# Tuning a minibinder against an immunity protein 35 domain

The target was an immunity protein 35 domain-containing protein from Flavobacteriales.

Target sequence: MLNKEEIKEIAKRYVKEIQEEINIELIILSEMTINKSYGSIYFWGAKDSKKHRLAGNGPFLVESKAGRVLQFGTADPTEYYITQYENGTWKPGSNDVWYPN

Starting binder: SEEEFEPEVSQQIGRILKKAVKKKPKTPEELVKLIEEALKEVLKEMGDKYSKEFKEALAKEVEEVEKEILENGLTAEDVEETPNGGIVIPIDV

Co-folded model of the target and the binder:
């Protein structure tokens, strides 16, 4: 089981990989982080929103068990994704999953 | 002073932009027209999952996106997708 510091570092690496791909500085919106017993849900955005509009930037879950990252989609509100994850009914696609290693 | 729907609105803006860009508009005006069509589709798909207030906030923010597109002369080529499904457009450079 990973602790909260370890999963936050994984969240930072995930966002950094996106940042490196698009060449725009990104940040985690720490004040919006939702902490759960099974991991944490992170919101993120552009550091300088005056120069770039970032859209479709859905939050993502980092699981405490092994640091698997699950990217939430945009078809439903964040609350619905959380509920479906907790009920075991959400079926993420292969492109919605990222592993830190 | 409460924060509004900004993250959830941003998620739907991305959904709308993806729908519009998929049709490969060549001009800013064509892109705006497709965004309006995509907004209508997304509002219909939302049903009762989203409040009237949220839908109004979304429509207002779509108007701002359309202004940015026209002011900056943006087309589908200027809309970049992130690896995790997001959308980036340049504004006010």
């Amino acid at each position: 089981m990973l602790n909260k510091e370890e999963i936050k570092e994984i969240a930072k690496r995930y966002v950094k990989e996106i940042q490196e791909e698009i060449n725009i500085e990104l940040i985690i919106l720490s004040e919006m982080t939702i902490n759960k017993s099974y991991g944490s849900i992170y919101f993120w955005g552009a550091k300088d929103s005056k120069k770039h509009r970032l859209a479709g930037n859905g939050p993502f879950l980092v699981e405490s068990k092994a640091g698997r990252v699950l990217q939430f989609g945009t078809a439903d509100p964040t609350e619905y994704y959380i509920t479906q994850y907790e009920n075991g009914t959400w079926k993420p696609g292969s492109n919605d999953v990222w592993y830190p290693n | 002073s409460e924060e509004e729907f900004e993250p959830e609105v941003s998620q739907q803006i991305g959904r709308i932009l993806k729908k519009a860009v998929k049709k490969k508009p060549k001009t800013p005006e064509e892109l705006v027209k497709l965004i309006e069509e995509a907004l209508k589709e997304v509002l219909k798909e939302m049903g009762d999952k989203y409040s009237k207030e949220f839908k109004e906030a979304l429509a207002k923010e779509v108007e701002e996106v359309e202004k940015e597109i026209l002011e900056n002369g943006l087309t589908a080529e200027d809309v970049e997708e992130t690896p995790n499904g997001g959308i980036v457009i340049p504004i006010d450079v």

Nothing was measured in a lab: the structures were computed, and each effect was judged from the predicted interface.

## 1. Arg15 to Gln and Leu17 to Ile

The first candidate, Arg15 to Gln with Leu17 to Ile, was disfavored by the calculation, so the starting binder remained the template for further mutations. In the binder's first helix, Gln15 grazed target Thr74 and Ala75 just as arginine had, while Ile17 lost leucine's faint contact with target Ala55. These small differences hardly explain the result.

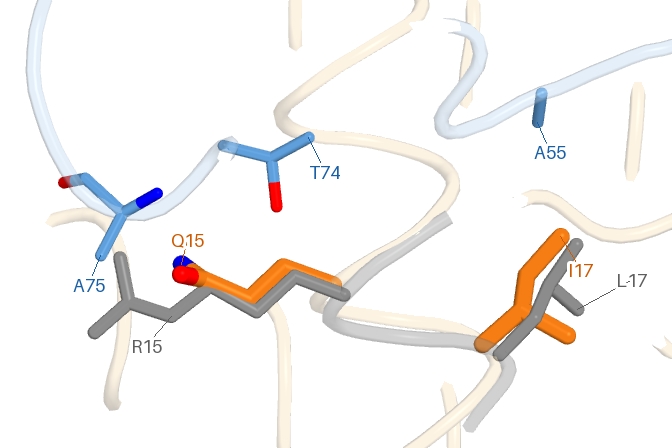
Arg15 to Gln and Leu17 to Ile, with old side chains in gray, new ones in orange, and target Ala55, Thr74 and Ala75 in blue. Throughout, dashed lines are the polar contacts of just the one model drawn; the text counts only contacts that most of the models share.

## 2. Gly86 to Ala

The calculation strongly favored Gly86 to Ala, and this candidate became the template. Glycine, in the binder's second strand, had only skimmed target Ala55 and Gly56. Alanine packed against target Trp44 and Asn57, although neighboring binder Ile87 stopped packing on Ala55. The added methyl group probably filled a small gap beside the tryptophan, and may also have steadied the strand.

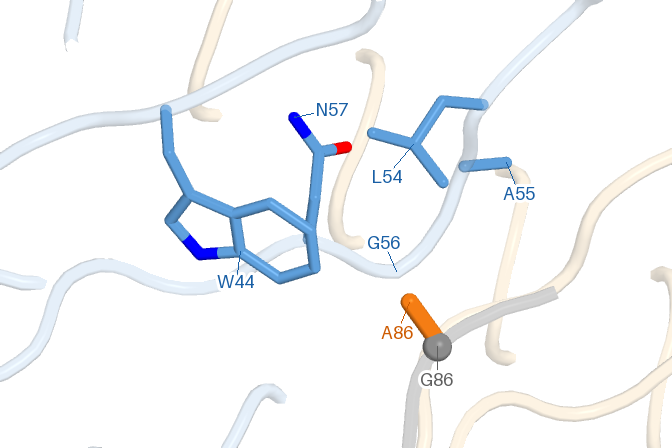
Gly86 to Ala, with target Trp44 and Leu54 through Asn57.

## 3. Ile13 to Val

Ile13 to Val was disfavored and dropped. Both side chains rested on target Ala55 from the first helix, but valine is a carbon shorter and may have covered it less fully. Farther away, binder Asp92 lost contact with target Lys51.

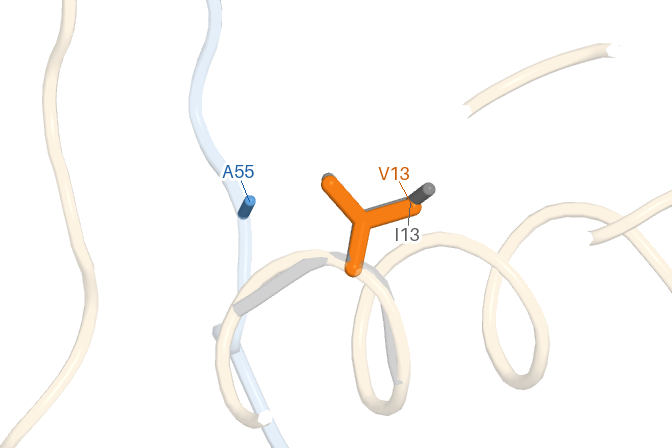
Ile13 to Val beside target Ala55.

## 4. Ile13 to Met and Gly14 to Gln

Pairing Ile13 to Met with Gly14 to Gln was disfavored, leaving the template unchanged. Methionine kept the contact with target Ala55, and glutamine pressed against target Ala55 and Gly56, which glycine had only brushed. Binder Glu3 and Phe5 gained contacts around target Arg53, but binder Pro7 left target Met32 and Phe43, and binder Glu8 lost its hydrogen bond to the backbone of target Thr78. The added bulk may have displaced the helix.

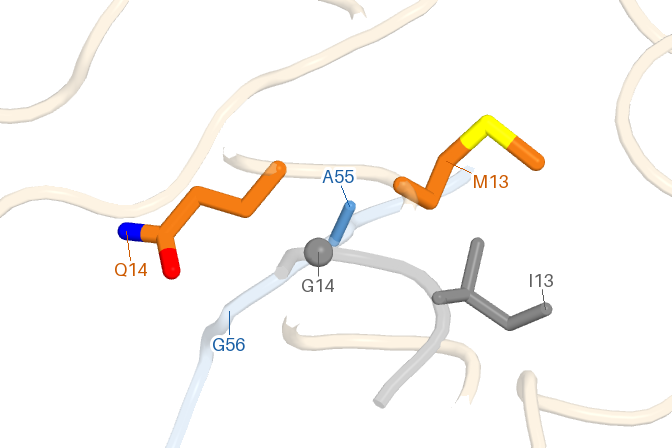
Ile13 to Met and Gly14 to Gln, with target Ala55 and Gly56.

## 5. Glu68 to Trp

The calculation disfavored Glu68 to Trp, and it was not kept. Glutamate in the third helix had formed a salt bridge with target Arg53, whereas tryptophan found no lasting partner. Binder Glu61 and Val65 also lost their hold on that arginine, and binder Ser10 lost a hydrogen bond to target Leu54. New contacts near the binder's N-terminus apparently could not compensate.

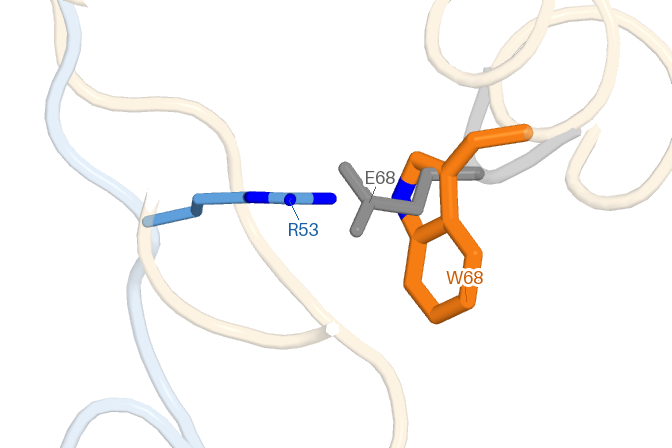
Glu68 to Trp, with target Arg53.

## 6. Ser10 to Ile and Gly85 to Thr

Ser10 to Ile with Gly85 to Thr was strongly disfavored and discarded. Serine had hydrogen-bonded to target Leu54, Gly56 and Asn57, while glycine lay lightly against Gly56. The candidate could not be placed reliably on the target, leaving no new contacts to compare. Losing the serine hydroxyl or crowding either site with a branched side chain could have been responsible.

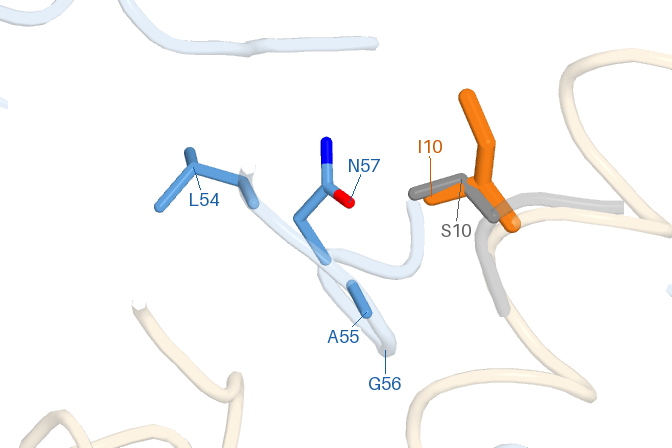
Ser10 to Ile, with target Leu54 through Asn57.

## 7. Glu64 to Trp and Ile91 to Glu

The template also stayed in place after Glu64 to Trp and Ile91 to Glu, a pair the calculation disfavored. Tryptophan leaned on target Arg53, which glutamate had scarcely reached, but the arginine's salt bridges to binder Glu61 and Glu68 disappeared. Ile91 had packed along target Lys50 through Arg53; Glu91 hydrogen-bonded to the backbone there but packed only on Lys51. Either trade could have hurt.

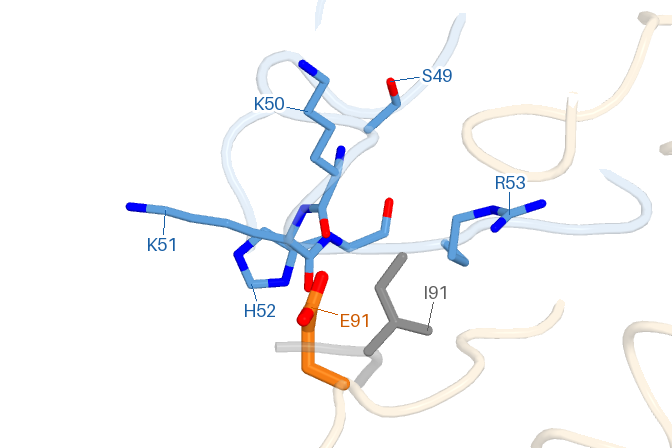
Ile91 to Glu alongside target Ser49 through Arg53.

## 8. Asn84 to Asp

On its own, Asn84 to Asp was strongly disfavored and was set aside. In the loop between the binder's strands, asparagine had nestled against target Ile18, Trp44 and Gln71, hydrogen-bonding to the last. Aspartate kept Ile18 and Trp44 but lost Gln71, and binder Ala86 came off Trp44. Aspartate has nearly the same shape, so the likely problems were its missing hydrogen bond donor and a charge beside nonpolar groups.

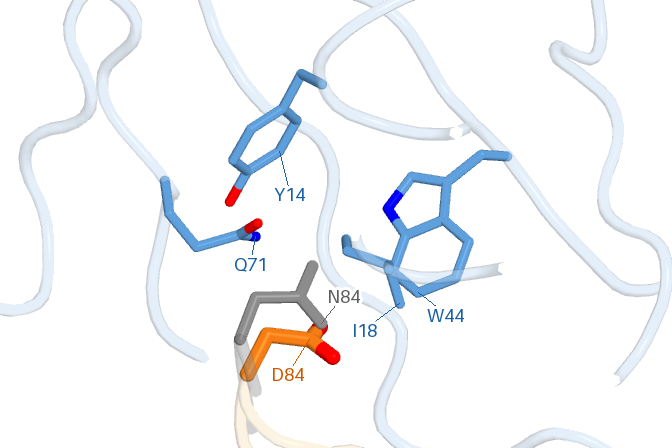
Asn84 to Asp, with target Tyr14, Ile18, Trp44 and Gln71.

## 9. Pro83 to Lys

Pro83 to Lys came out about neutral and was not adopted. Proline had rested on target Glu21. From the same loop position, lysine also reached target Ile18 and formed a salt bridge with target Glu17. Losses elsewhere, including the hydrogen bond from binder Gln11 to target Thr78, may have offset those gains.

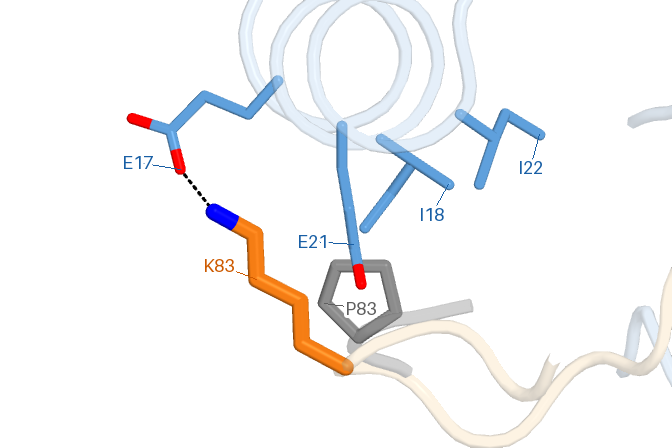
Pro83 to Lys, with target Glu17, Ile18, Glu21 and Ile22.

## 10. Glu4 to Leu and Ile87 to Phe

Together, Glu4 to Leu and Ile87 to Phe were favored by the calculation, and both entered the template. Position 4 had no persistent target contact before or after, and position 87 kept its backbone hydrogen bond with target Ala55. Elsewhere, binder Arg15 gained a hydrogen bond to the backbone of target Ala75, and binder Val88 met target Leu54. The benefit may have been indirect, and cannot be assigned to either mutation.

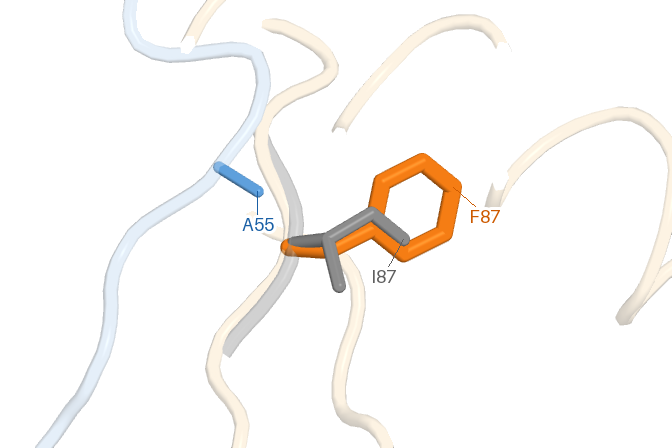
Ile87 to Phe, with target Ala55.

## 11. Asn84 to Leu

The calculation strongly disfavored Asn84 to Leu, so asparagine stayed. Leucine still touched target Ile18 but gave up target Trp44 and the hydrogen bond to target Gln71. With both a charged and a nonpolar replacement faring poorly, the site seemed to call for a neutral, hydrogen-bonding amide.

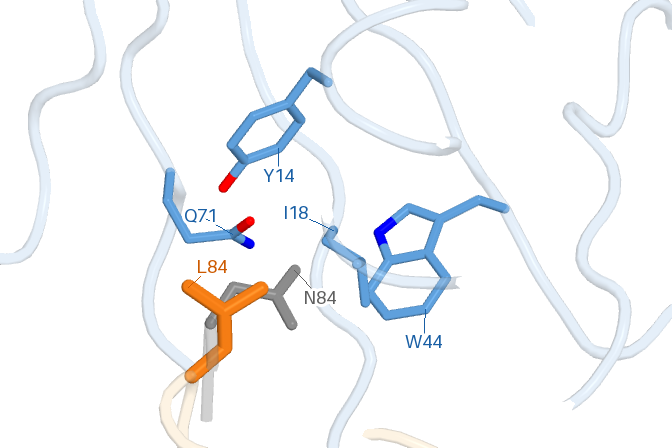
Asn84 to Leu, with target Tyr14, Ile18, Trp44 and Gln71.

## 12. Glu64 to Asp and Gly85 to Met

Combining Glu64 to Asp with Gly85 to Met was strongly disfavored, and neither was retained. Position 64 remained at the fringe of target Arg53. Methionine brushed target Gly56, as glycine had, along with target Asn95 and Asp96, while binder Thr82 lost target Ile18. These contacts explain little of so large a drop, though the backbone at position 85 may need glycine's flexibility.

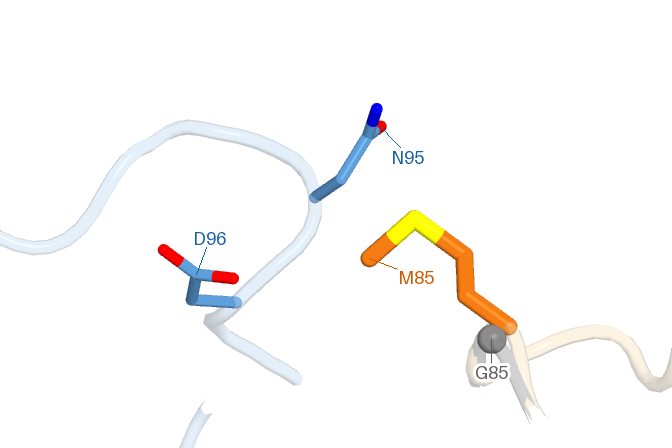
Gly85 to Met, with target Asn95 and Asp96.

## 13. Arg15 to Lys and Asn84 to Asp

A candidate carrying Arg15 to Lys and Asn84 to Asp was strongly disfavored and went no further. Lysine only grazed target Thr74 and Ala75, where arginine had packed and made a hydrogen bond. Aspartate touched target Gln71 but made no hydrogen bond to it. Given candidate 8, the aspartate alone could plausibly account for the result.

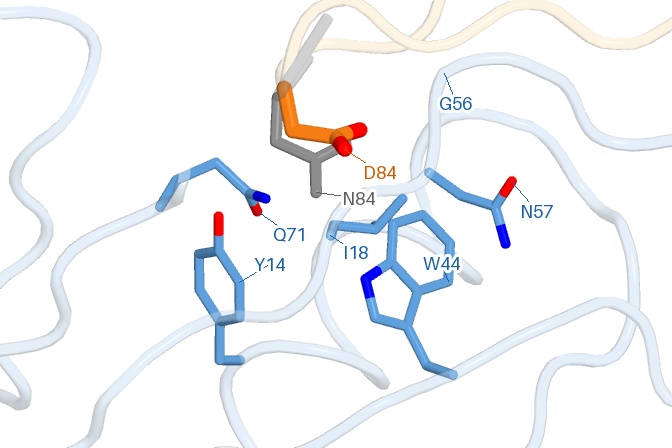
Asn84 to Asp, with target residues including Ile18, Trp44 and Gln71.

## 14. Glu80 to Arg

The calculation was essentially indifferent to Glu80 to Arg, and the template kept glutamate. This first-strand position swapped packing on target Ile22 for a hydrogen bond to that residue's backbone, suggesting that the sign of its charge mattered little.

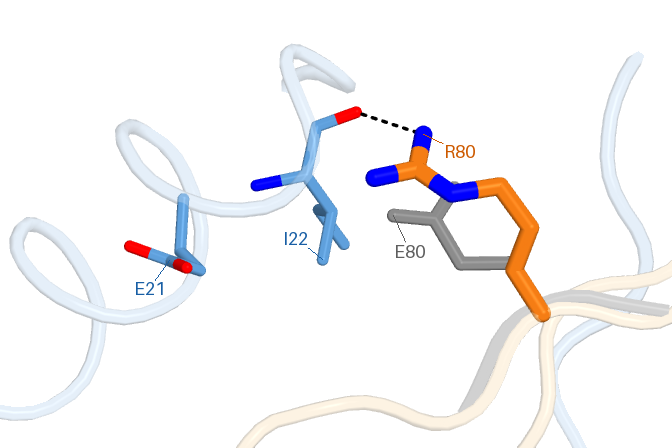
Glu80 to Arg near target Glu21 and Ile22.

## 15. Pro7 to Gln and Phe87 to Tyr

Pro7 to Gln with Phe87 to Tyr was favored, giving a new template. Glutamine lay on target Met32 and Phe43 as proline had, and tyrosine preserved the backbone bond to target Ala55. Binder Glu3 reached Met32, while the contacts gained in candidate 10 slipped away. Replacing proline may have relaxed the first helix, but the contacts offer no clear explanation and neither mutation was tested alone.

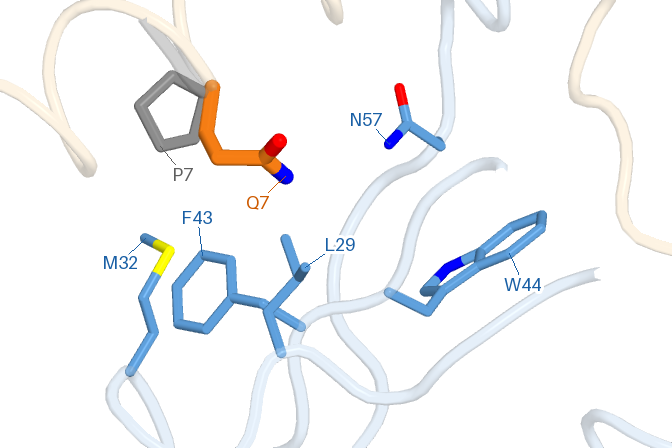
Pro7 to Gln, with target residues including Met32, Phe43 and Asn57.

## 16. Tyr50 to Glu and Asn84 to Asp

The calculation strongly disfavored Tyr50 to Glu with Asn84 to Asp, and the template stood. Tyrosine had packed from a binder loop onto target Pro77, which glutamate hardly reached, and the salt bridge between binder Lys49 and target Asp76 broke. Aspartate again lacked the hydrogen bond to target Gln71, so any separate cost at position 50 remained unclear.

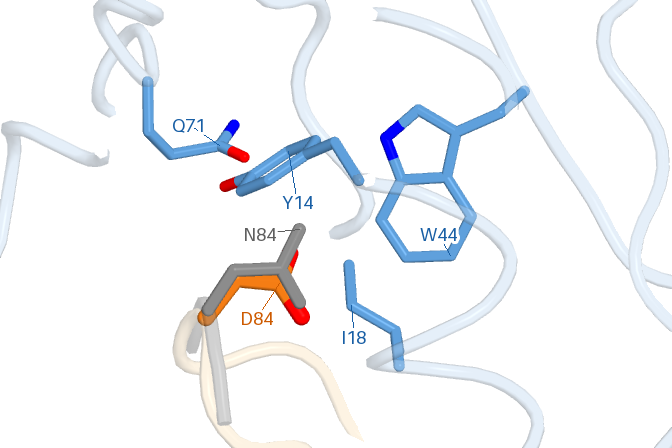
Asn84 to Asp among target Tyr14, Ile18, Trp44 and Gln71.

## 17. Gln11 to Glu

Gln11 to Glu made little difference to the calculation and was not carried forward. In the first helix, glutamate kept glutamine's contact with target Gly58 but lost target Thr74. New hydrogen bonds from binder Gln7 and Arg15 to the target backbone may have balanced that loss.

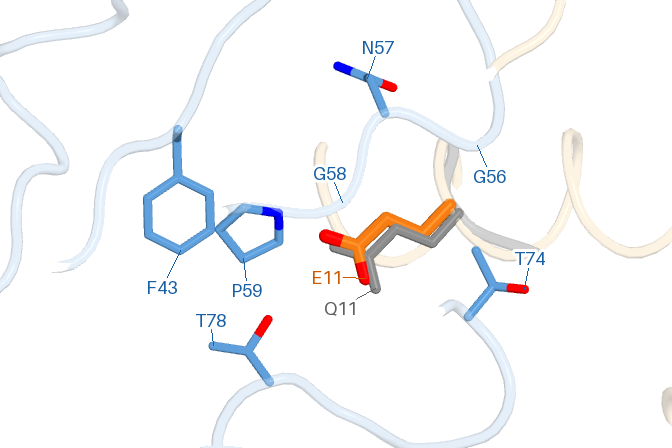
Gln11 to Glu, with target residues including Gly58, Thr74 and Thr78.

## The final design

Candidate 15 was the best overall, strongly favored by the calculation over the starting binder. Its net mutations were Glu4 to Leu, Pro7 to Gln, Gly86 to Ala and Ile87 to Tyr.

Final binder: SEELFEQEVSQQIGRILKKAVKKKPKTPEELVKLIEEALKEVLKEMGDKYSKEFKEALAKEVEEVEKEILENGLTAEDVEETPNGAYVIPIDV

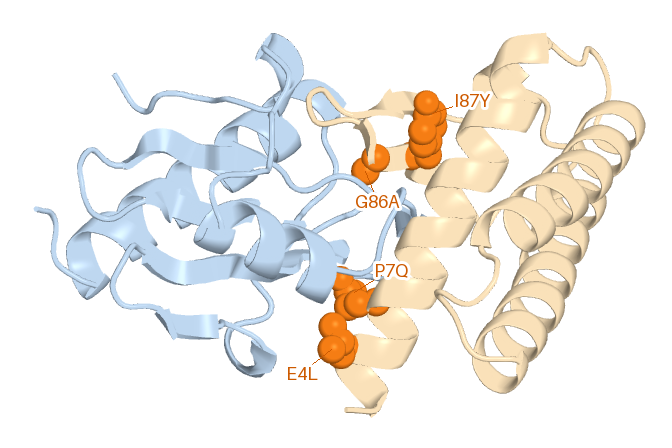
The final complex, with the target in pale blue, the binder in pale orange and side chains that differ from the start as orange spheres.

## What this target wants from a binder

The clearest predicted preferences centered on target Trp44. They were asparagine at binder position 84, hydrogen-bonded to target Gln71, and alanine over glycine at position 86. Aspartate and leucine at 84 were strongly disfavored.

The favored designs paired the backbone of binder positions 87, 89 and 91 with target Ala55, Arg53 and Lys51, with an aromatic residue accepted at 87 and isoleucine retained at 91. They also held Arg53 with acidic binder Glu61 and Glu68, and both candidates that put tryptophan in that helix lost those salt bridges.

In the binder's first helix, the predictions favored isoleucine over valine at 13. They also supported keeping a small hydrogen-bonding serine at 10 and avoiding bulk at binder Gly14 and, in the second strand, Gly85, though that evidence came only from paired mutations. Changing the charge at binder positions 11, 80 or 83 was tolerated but brought no predicted gain in binding.